# Designing a minibinder against a halobacterial UspA domain

The binder covers a surface made of the target's last strand, a neighboring strand segment and one side of a helix, where aliphatic side chains lie among several charged ones. The target is a UspA domain-containing protein from Halobacteria, and the binder has 68 residues.

Target sequence: MHILLGVGGSQLSYHALDETIARAQETDDDLTIAIFDNEEADTDAEAVRERVESTLSETNFEASIRTIGGESPGSELVDIAESEGFDRIVLGGGERSTLGKIQLGSVVEFVLLNAQTPVTLIR

Starting binder: GTFRFRLKNGTEIEIVDPELSPNYTARVVRDDDGNSYLVIDFPNAEDPDDVITFILPLGDNPEVTILQ

Predicted structure:
């Protein structure tokens, strides 16, 4: 399969990165990592890219990396997956609030509701 | 565990979390303003009093199919 993994810089997005690399090593899937600025995460795309590159180096895994620079990262993820023929979108998310509710974030919600490509949410 | 469902547009979604219990409950609810939500309660397999609640806003088109 060809997997499109979105990484916005939350701890759950880095968790999803680790899990997706581990799975792709076992299944021999191709991975493209799309890095974006997530307003709800306290980081920027350059910091996210640096963390992604470090993870790939530490695991000796090769993946395509691209940066999404638009105002609507969710829409860009959906458009890329469909137009470039990805088999699945993967996102990390769903942190539990102090009130016990799952917080998806706006990018994850948009992708879940609007993608025509199958989506995996890793918690 | 893995929970899978399909939205009206046909898109298959899966949620992957090692703490997900197979004893989930899922339903579509409407609030007083007419908005629909998919609500899934996942009891923790190791602590049944620890329930994780997933809520997805569905907007005005509430059709969801739960997959096995």
């Amino acid at each position: 399969m060809h997997i499109l993994l979105g990484v916005g810089g939350s701890q759950l997005s880095y968790h999803a990165l680790d899990e997706t690399i581990a799975r792709a090593q076992e299944t021999d899937d191709d991975l493209t990592i799309a890095i974006f600025d997530n307003e709800e995460a306290d980081t920027d795309a350059e910091a996210v890219r640096e963390r992604v590159e470090s993870t790939l180096s530490e695991t000796n895994f090769e993946a395509s990396i691209r940066t999404i620079g638009g105002e609507s990262p969710g829409s860009e993820l959906v458009d890329i997956a469909e137009s470039e023929g990805f088999d699945r979108i993967v996102l990390g998310g769903g942190e539990r609030s102090t009130l016990g509710k799952i917080q998806l974030g706006s990018v994850v919600e948009f992708v879940l509701l609007n993608a025509q490509t199958p989506v995996t949410l890793i918690r | 565990g893995t929970f899978r469902f399909r939205l009206k547009n046909g898109t298959e979604i899966e949620i992957v979390d090692p703490e997900l219990s197979p004893n989930y409950t899922a339903r579509v609810v409407r609030d007083d303003d007419g908005n629909s939500y998919l609500v899934i309660d996942f009891p923790n397999a190791e602590d049944p009093d620890d329930v994780i609640t997933f809520i997805l806003p569905l907007g005005d088109n509430p059709e969801v199919t739960i997959l096995q």

All structures here are predicted, and every binding outcome is computed from them rather than measured.

At the start, binder strand 2 pairs its backbone with target Val119, Leu121 and Arg123. Binder strand 5 pairs with target Ile102 and continues toward the helix carrying Glu109, Leu112 and Leu113. Mutations are always in the binder, and each design is compared with its parent, the best design up to that point.

## Strand 4 and the strand 2 pairing

With arginine in place of Tyr37, on strand 4, computed binding goes up sharply. Neither side chain holds a steady contact with the target in this comparison, so direct contacts do not explain the gain. Elsewhere, binder Thr11 gains a hydrogen bond to the target's Gln116 backbone, and binder Ile13 and Val16 settle against target Val119 and Ile122, while some packing around the helix is lost. This design becomes the parent.

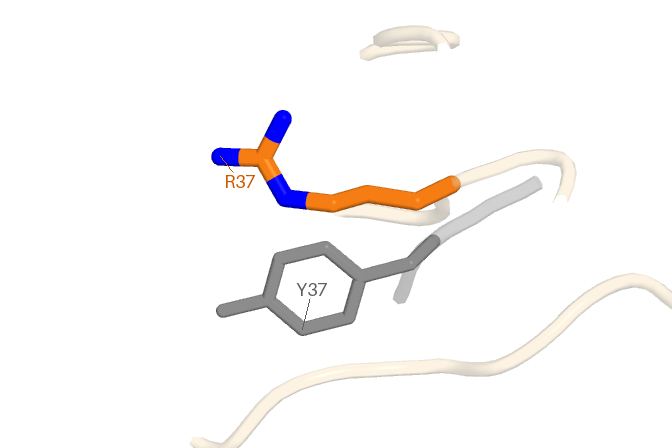
Arginine in place of Tyr37, with the old side chain gray and the new one orange; target residues, blue in close-ups, are too distant to appear here. Each close-up shows one of several predicted models, with close polar atoms joined by dashes; the discussion ignores those that don't recur across predictions.

Isoleucine in place of Val16, on strand 2, leaves computed binding about level. The backbone hydrogen bonds to target Leu121 and Arg123 persist, and the side chain trades target Ile122 for Thr120. Both residues are beta-branched and suit a strand, which may explain the tolerance. Val16 stays.

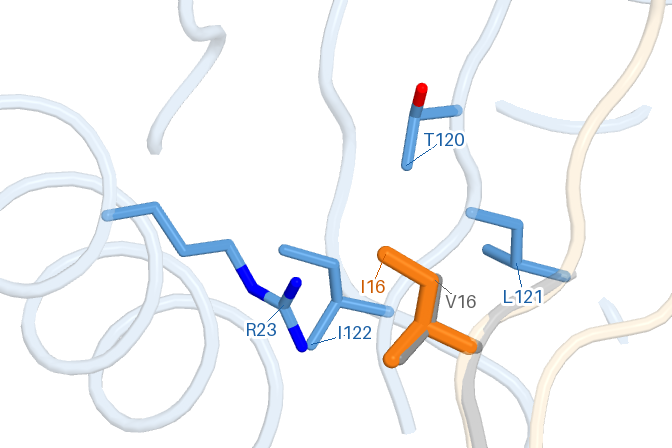
Isoleucine in place of Val16, with target Thr120, Leu121 and Ile122.

## Around target Arg96 and the helix

Tyrosine in place of Asp50, together with glutamine in place of Ile52, is computed to be unfavorable. In a binder loop, Asp50's salt bridge to target Arg96 gives way to a hydrogen bond and packing. On strand 5, Gln52 still lies against target Arg96 and Ile102 and adds a hydrogen bond to Arg123. The cost could come from the lost charge or from a polar amide beside Ile102, and neither mutation is kept.

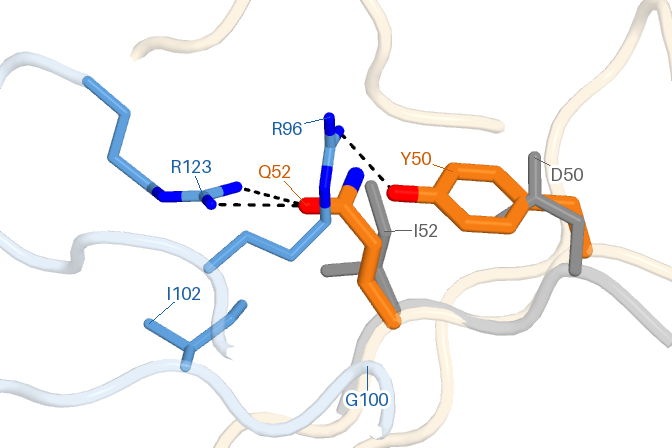
Tyrosine in place of Asp50 and glutamine in place of Ile52, with target Arg96, Ile102 and Arg123.

Tyrosine in place of Leu7 and phenylalanine in place of Ile55 are computed to be favorable as a pair. On strand 1, Leu7 only grazes target Leu112, whereas tyrosine rests against it and hydrogen-bonds to its backbone. On strand 5, Phe55 lies against target Lys101, as the isoleucine does. The new contacts suggest a role for Tyr7, though this design cannot divide the credit. Both mutations pass into the new parent.

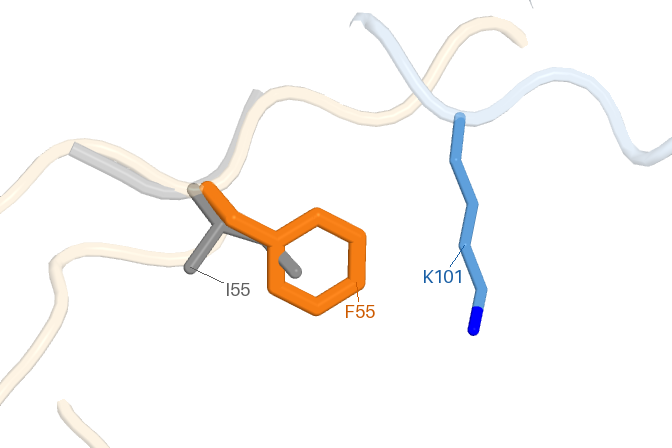
Phenylalanine in place of Ile55, beside target Lys101.

Glutamate in place of Asp50 is computed to be neutral. The longer acid keeps the loop's salt bridge to target Arg96, although binder Ile52 slips off target Ile102. Either length seems able to serve the arginine, and the parent retains Asp50.

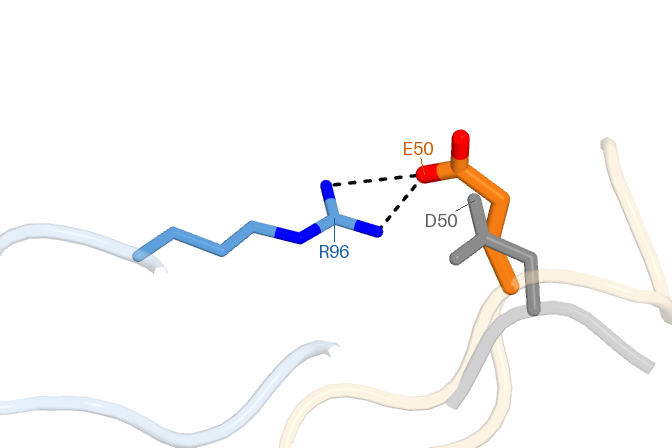
Glutamate in place of Asp50, beside target Arg96.

With histidine in place of Pro57 and tryptophan in place of Gly59, both on strand 5, computed binding goes down steeply. Proline nestles against target Glu109, Leu112 and Leu113, while histidine offers only a backbone hydrogen bond to Glu109. Despite its bulk, Trp59 just brushes target Leu113, as glycine does. Binder Tyr7 also leaves target Leu112 for Leu113. A disturbed fit along the helix is the likely cause, but either mutation could be responsible, and both are dropped.

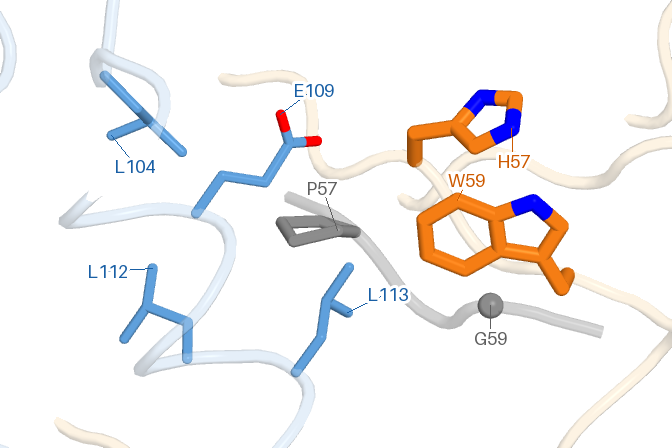
Histidine in place of Pro57 and tryptophan in place of Gly59, with target Leu104, Glu109, Leu112 and Leu113.

## Strand 5 and the acids facing target Arg123

Tyrosine in place of Phe54 is computed to be favorable. The parent's phenylalanine touches target Ile102 and Arg123, while the tyrosine spans Ile102 and Leu104. Binder Glu19 also gains a salt bridge to target Arg96, and binder Val16 regains target Ile122. The hydroxyl may help seat the ring on this aliphatic patch with its charged border, though the benefit may be partly indirect. Tyr54 is carried forward.

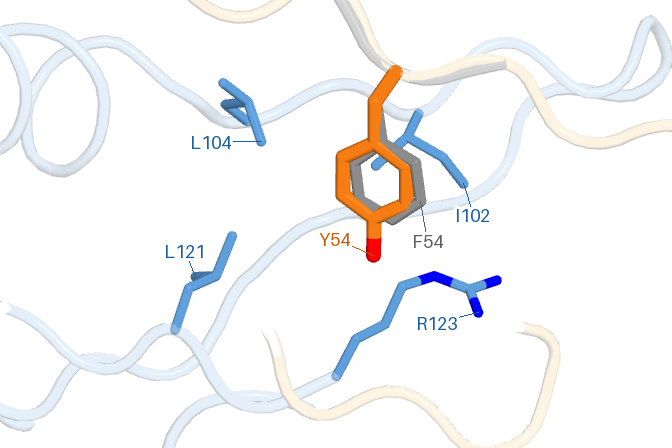
Tyrosine in place of Phe54, with target Ile102, Leu104, Leu121 and Arg123.

One position along, tyrosine in place of Phe55 makes little difference to computed binding. Either ring leans on target Lys101, and the hydroxyl finds no new partner. The parent keeps Phe55.

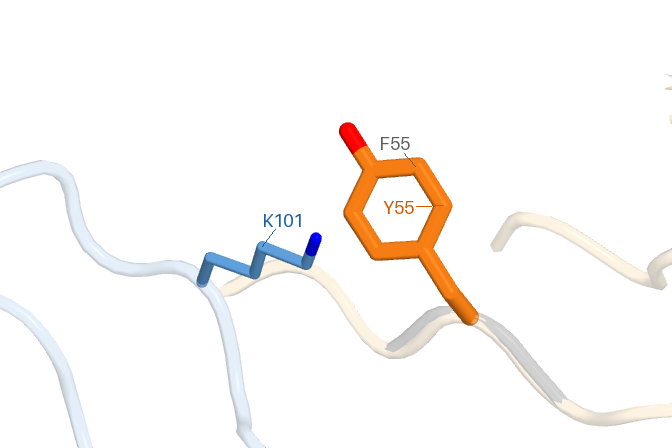
Tyrosine in place of Phe55, beside target Lys101.

Serine in place of Glu19, combined with alanine in place of Pro57, is computed to be strongly unfavorable. The loop glutamate forms salt bridges with target Arg96 and Arg123, whereas the short, neutral serine scarcely reaches Arg123. Alanine keeps only target Leu113 among the proline's partners, and binder Tyr7 loses its hydrogen bond to the helix. Lost charge pairing and lost packing may both contribute. The parent stands.

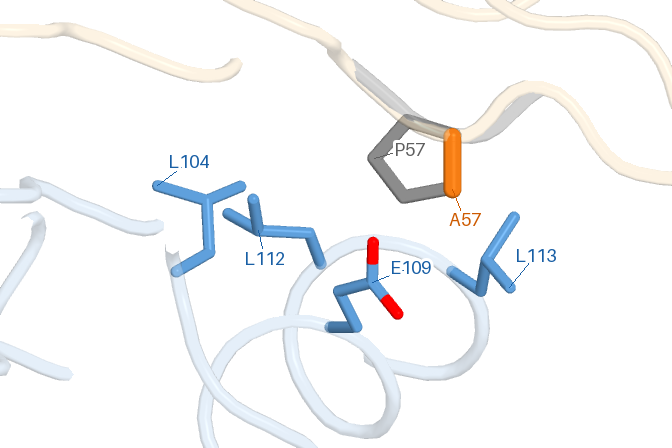
Alanine in place of Pro57, with target Leu104, Glu109, Leu112 and Leu113.

When a design carries glutamate in place of Asp17 and histidine in place of Tyr54, computed binding goes down by a wide margin. On strand 2, Glu17 preserves the packing and salt bridge with target Arg123, but binder Glu19 loses its own bridge to that residue. The smaller, more polar His54 holds target Ile102 and gives up Leu104. Either change could matter, and neither is adopted.

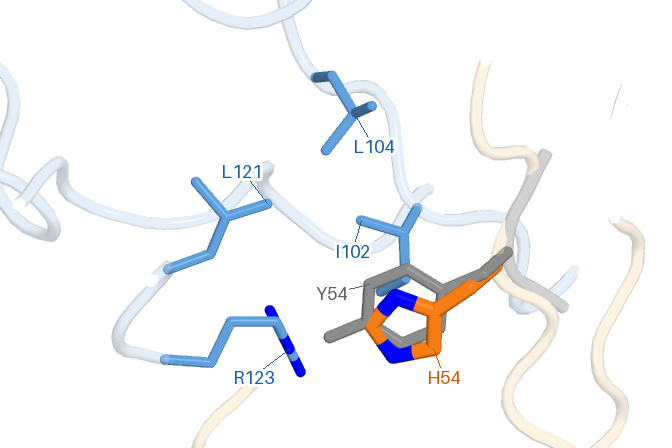
Histidine in place of Tyr54, with target Ile102, Leu104, Leu121 and Arg123.

## The paired strands and their flanks

Isoleucine in place of Val16, now in the parent containing Tyr54, is again computed to be neutral. It keeps the backbone pairing and the contact with target Ile122, and also reaches Thr120. The extra packing brings no clear predicted benefit, so valine remains.

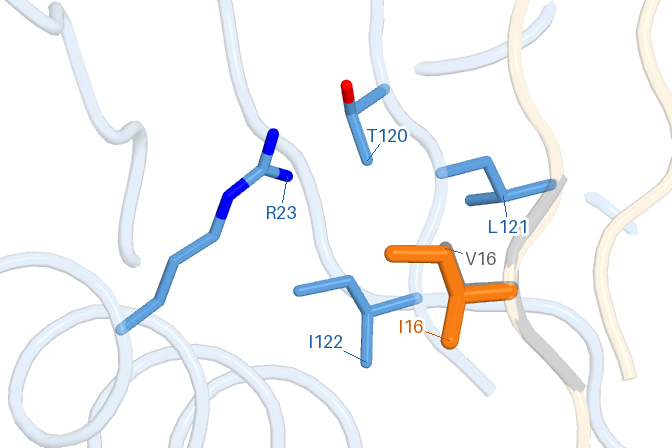
Isoleucine in place of Val16, alongside target Thr120, Leu121 and Ile122.

Glycine in place of Arg37, with arginine in place of Ile52, is computed to be highly unfavorable. In this parent, binder Arg37 forms a salt bridge with target Glu109, which glycine cannot make. Arg52 abandons target Ile102 and sets a positive charge against target Arg96, while binder Phe55 comes away from target Lys101. Lost attraction and added repulsion are both plausible causes. The pair is discarded.

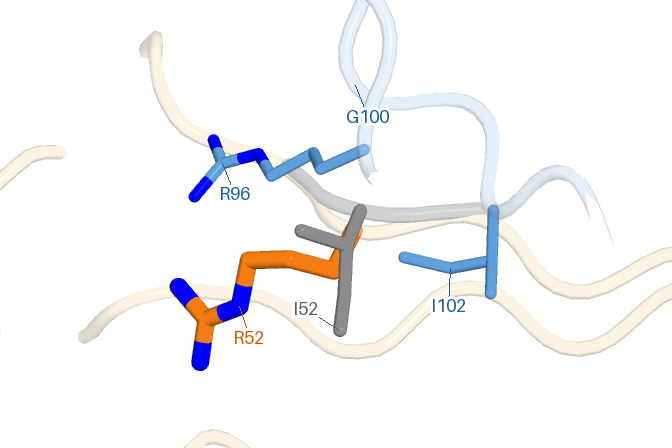
Arginine in place of Ile52, with target Arg96, Gly100 and Ile102.

With leucine in place of Tyr7 and glutamate in place of Asp50, computed binding goes down. Leucine cannot make the tyrosine's hydrogen bond to the target's Leu112 backbone and hardly meets that residue, while Glu50 maintains the bridge to target Arg96. Since Glu50 alone is neutral in an earlier parent, losing Tyr7 is the probable cause. The parent is unchanged.

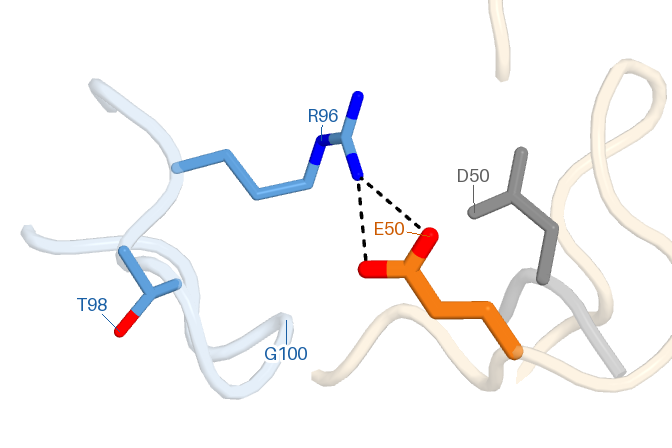
Glutamate in place of Asp50, with target Arg96, Thr98 and Gly100.

Leucine in place of both Glu14 and Tyr54 is computed to be very unfavorable. On strand 2, Leu14 preserves the backbone pairing and still touches target Thr120, but lacks the glutamate's hydrogen bond to it. Leu54 reaches target Ile102 without Leu104, and binder Val16 loses target Ile122. The shortfall at position 54 resembles that of histidine, though a second mutation again clouds the cause. Neither leucine is kept.

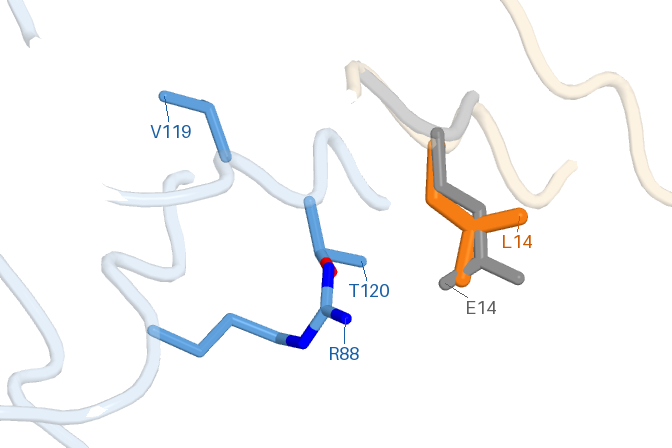
Leucine in place of Glu14, with target Arg88, Val119 and Thr120.

## Strand 5 beside the target's arginines

Serine in place of Val51 leaves computed binding essentially where it is. Valine only skims target Arg96, Leu99 and Gly100. With serine, the binder backbone at positions 49 and 51 hydrogen-bonds to Arg96, while binder Glu19 and Asp50 lose their salt bridges to it. These changes may offset one another, and Val51 stays.

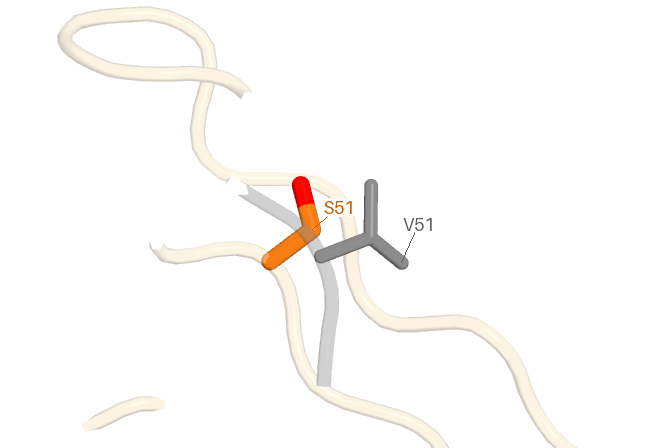
Serine in place of Val51, with no target residue near enough to be drawn.

With arginine in place of Tyr54, computed binding goes down sharply. The arginine touches target Ile102 and Arg123 but loses Leu104, and its charge sits close to target Arg96 and Arg123. Binder Thr53 loses its backbone pairing with target Gly100, binder Ile52 leaves target Ile102, and the bridge from binder Arg37 to target Glu109 breaks. Charge repulsion probably unsettles this side of the interface. The parent keeps Tyr54.

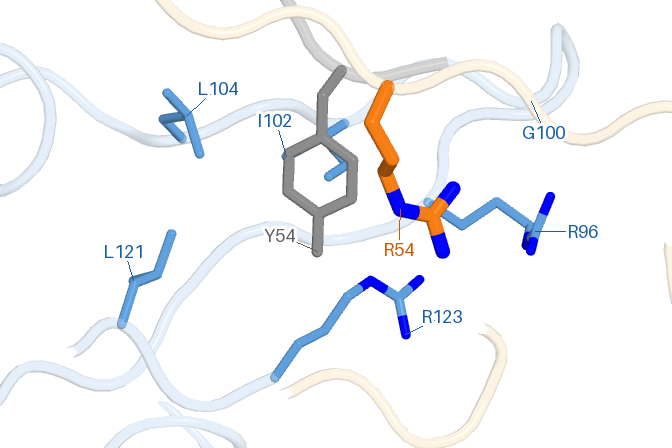
Arginine in place of Tyr54, with target Arg96, Ile102, Leu104 and Arg123.

## The whole interface

The best design overall has tyrosine in place of Leu7, arginine in place of Tyr37, tyrosine in place of Phe54 and phenylalanine in place of Ile55. Its computed binding is far above that of the starting binder, and its interface is predicted with confidence.

Final binder: GTFRFRYKNGTEIEIVDPELSPNYTARVVRDDDGNSRLVIDFPNAEDPDDVITYFLPLGDNPEVTILQ

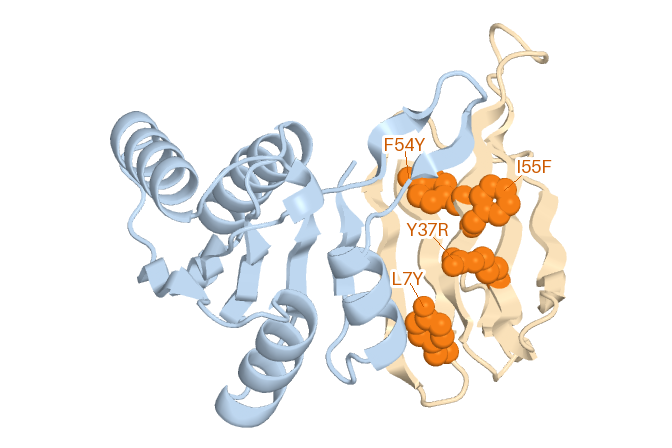
The final complex, with the target pale blue, the binder pale orange and the side chains that differ from the start shown as orange spheres.

The predictions favor a binder that pairs its backbone with both target segments, through positions 12, 14 and 16 on strand 2 and position 53 on strand 5. Over target Ile102 and Leu104, they prefer tyrosine at binder position 54, accompanied by a hydrophobic Ile52. Toward the target helix, they favor Arg37, which can pair with target Glu109, and probably Tyr7, which combines packing with a hydrogen bond. The compact Pro57 and the acids at binder positions 14, 19 and 50 also look worth keeping, although designs that remove them always carry a second mutation.

There is latitude for valine or isoleucine at binder position 16, either acid at 50, valine or serine at 51, and phenylalanine or tyrosine at 55. The predictions argue against positive charge near target Arg96 and Arg123, most clearly at binder position 54. With less certainty, they also disfavor smaller side chains at 54, polar ones at 52, and mutations that loosen the fit against the helix.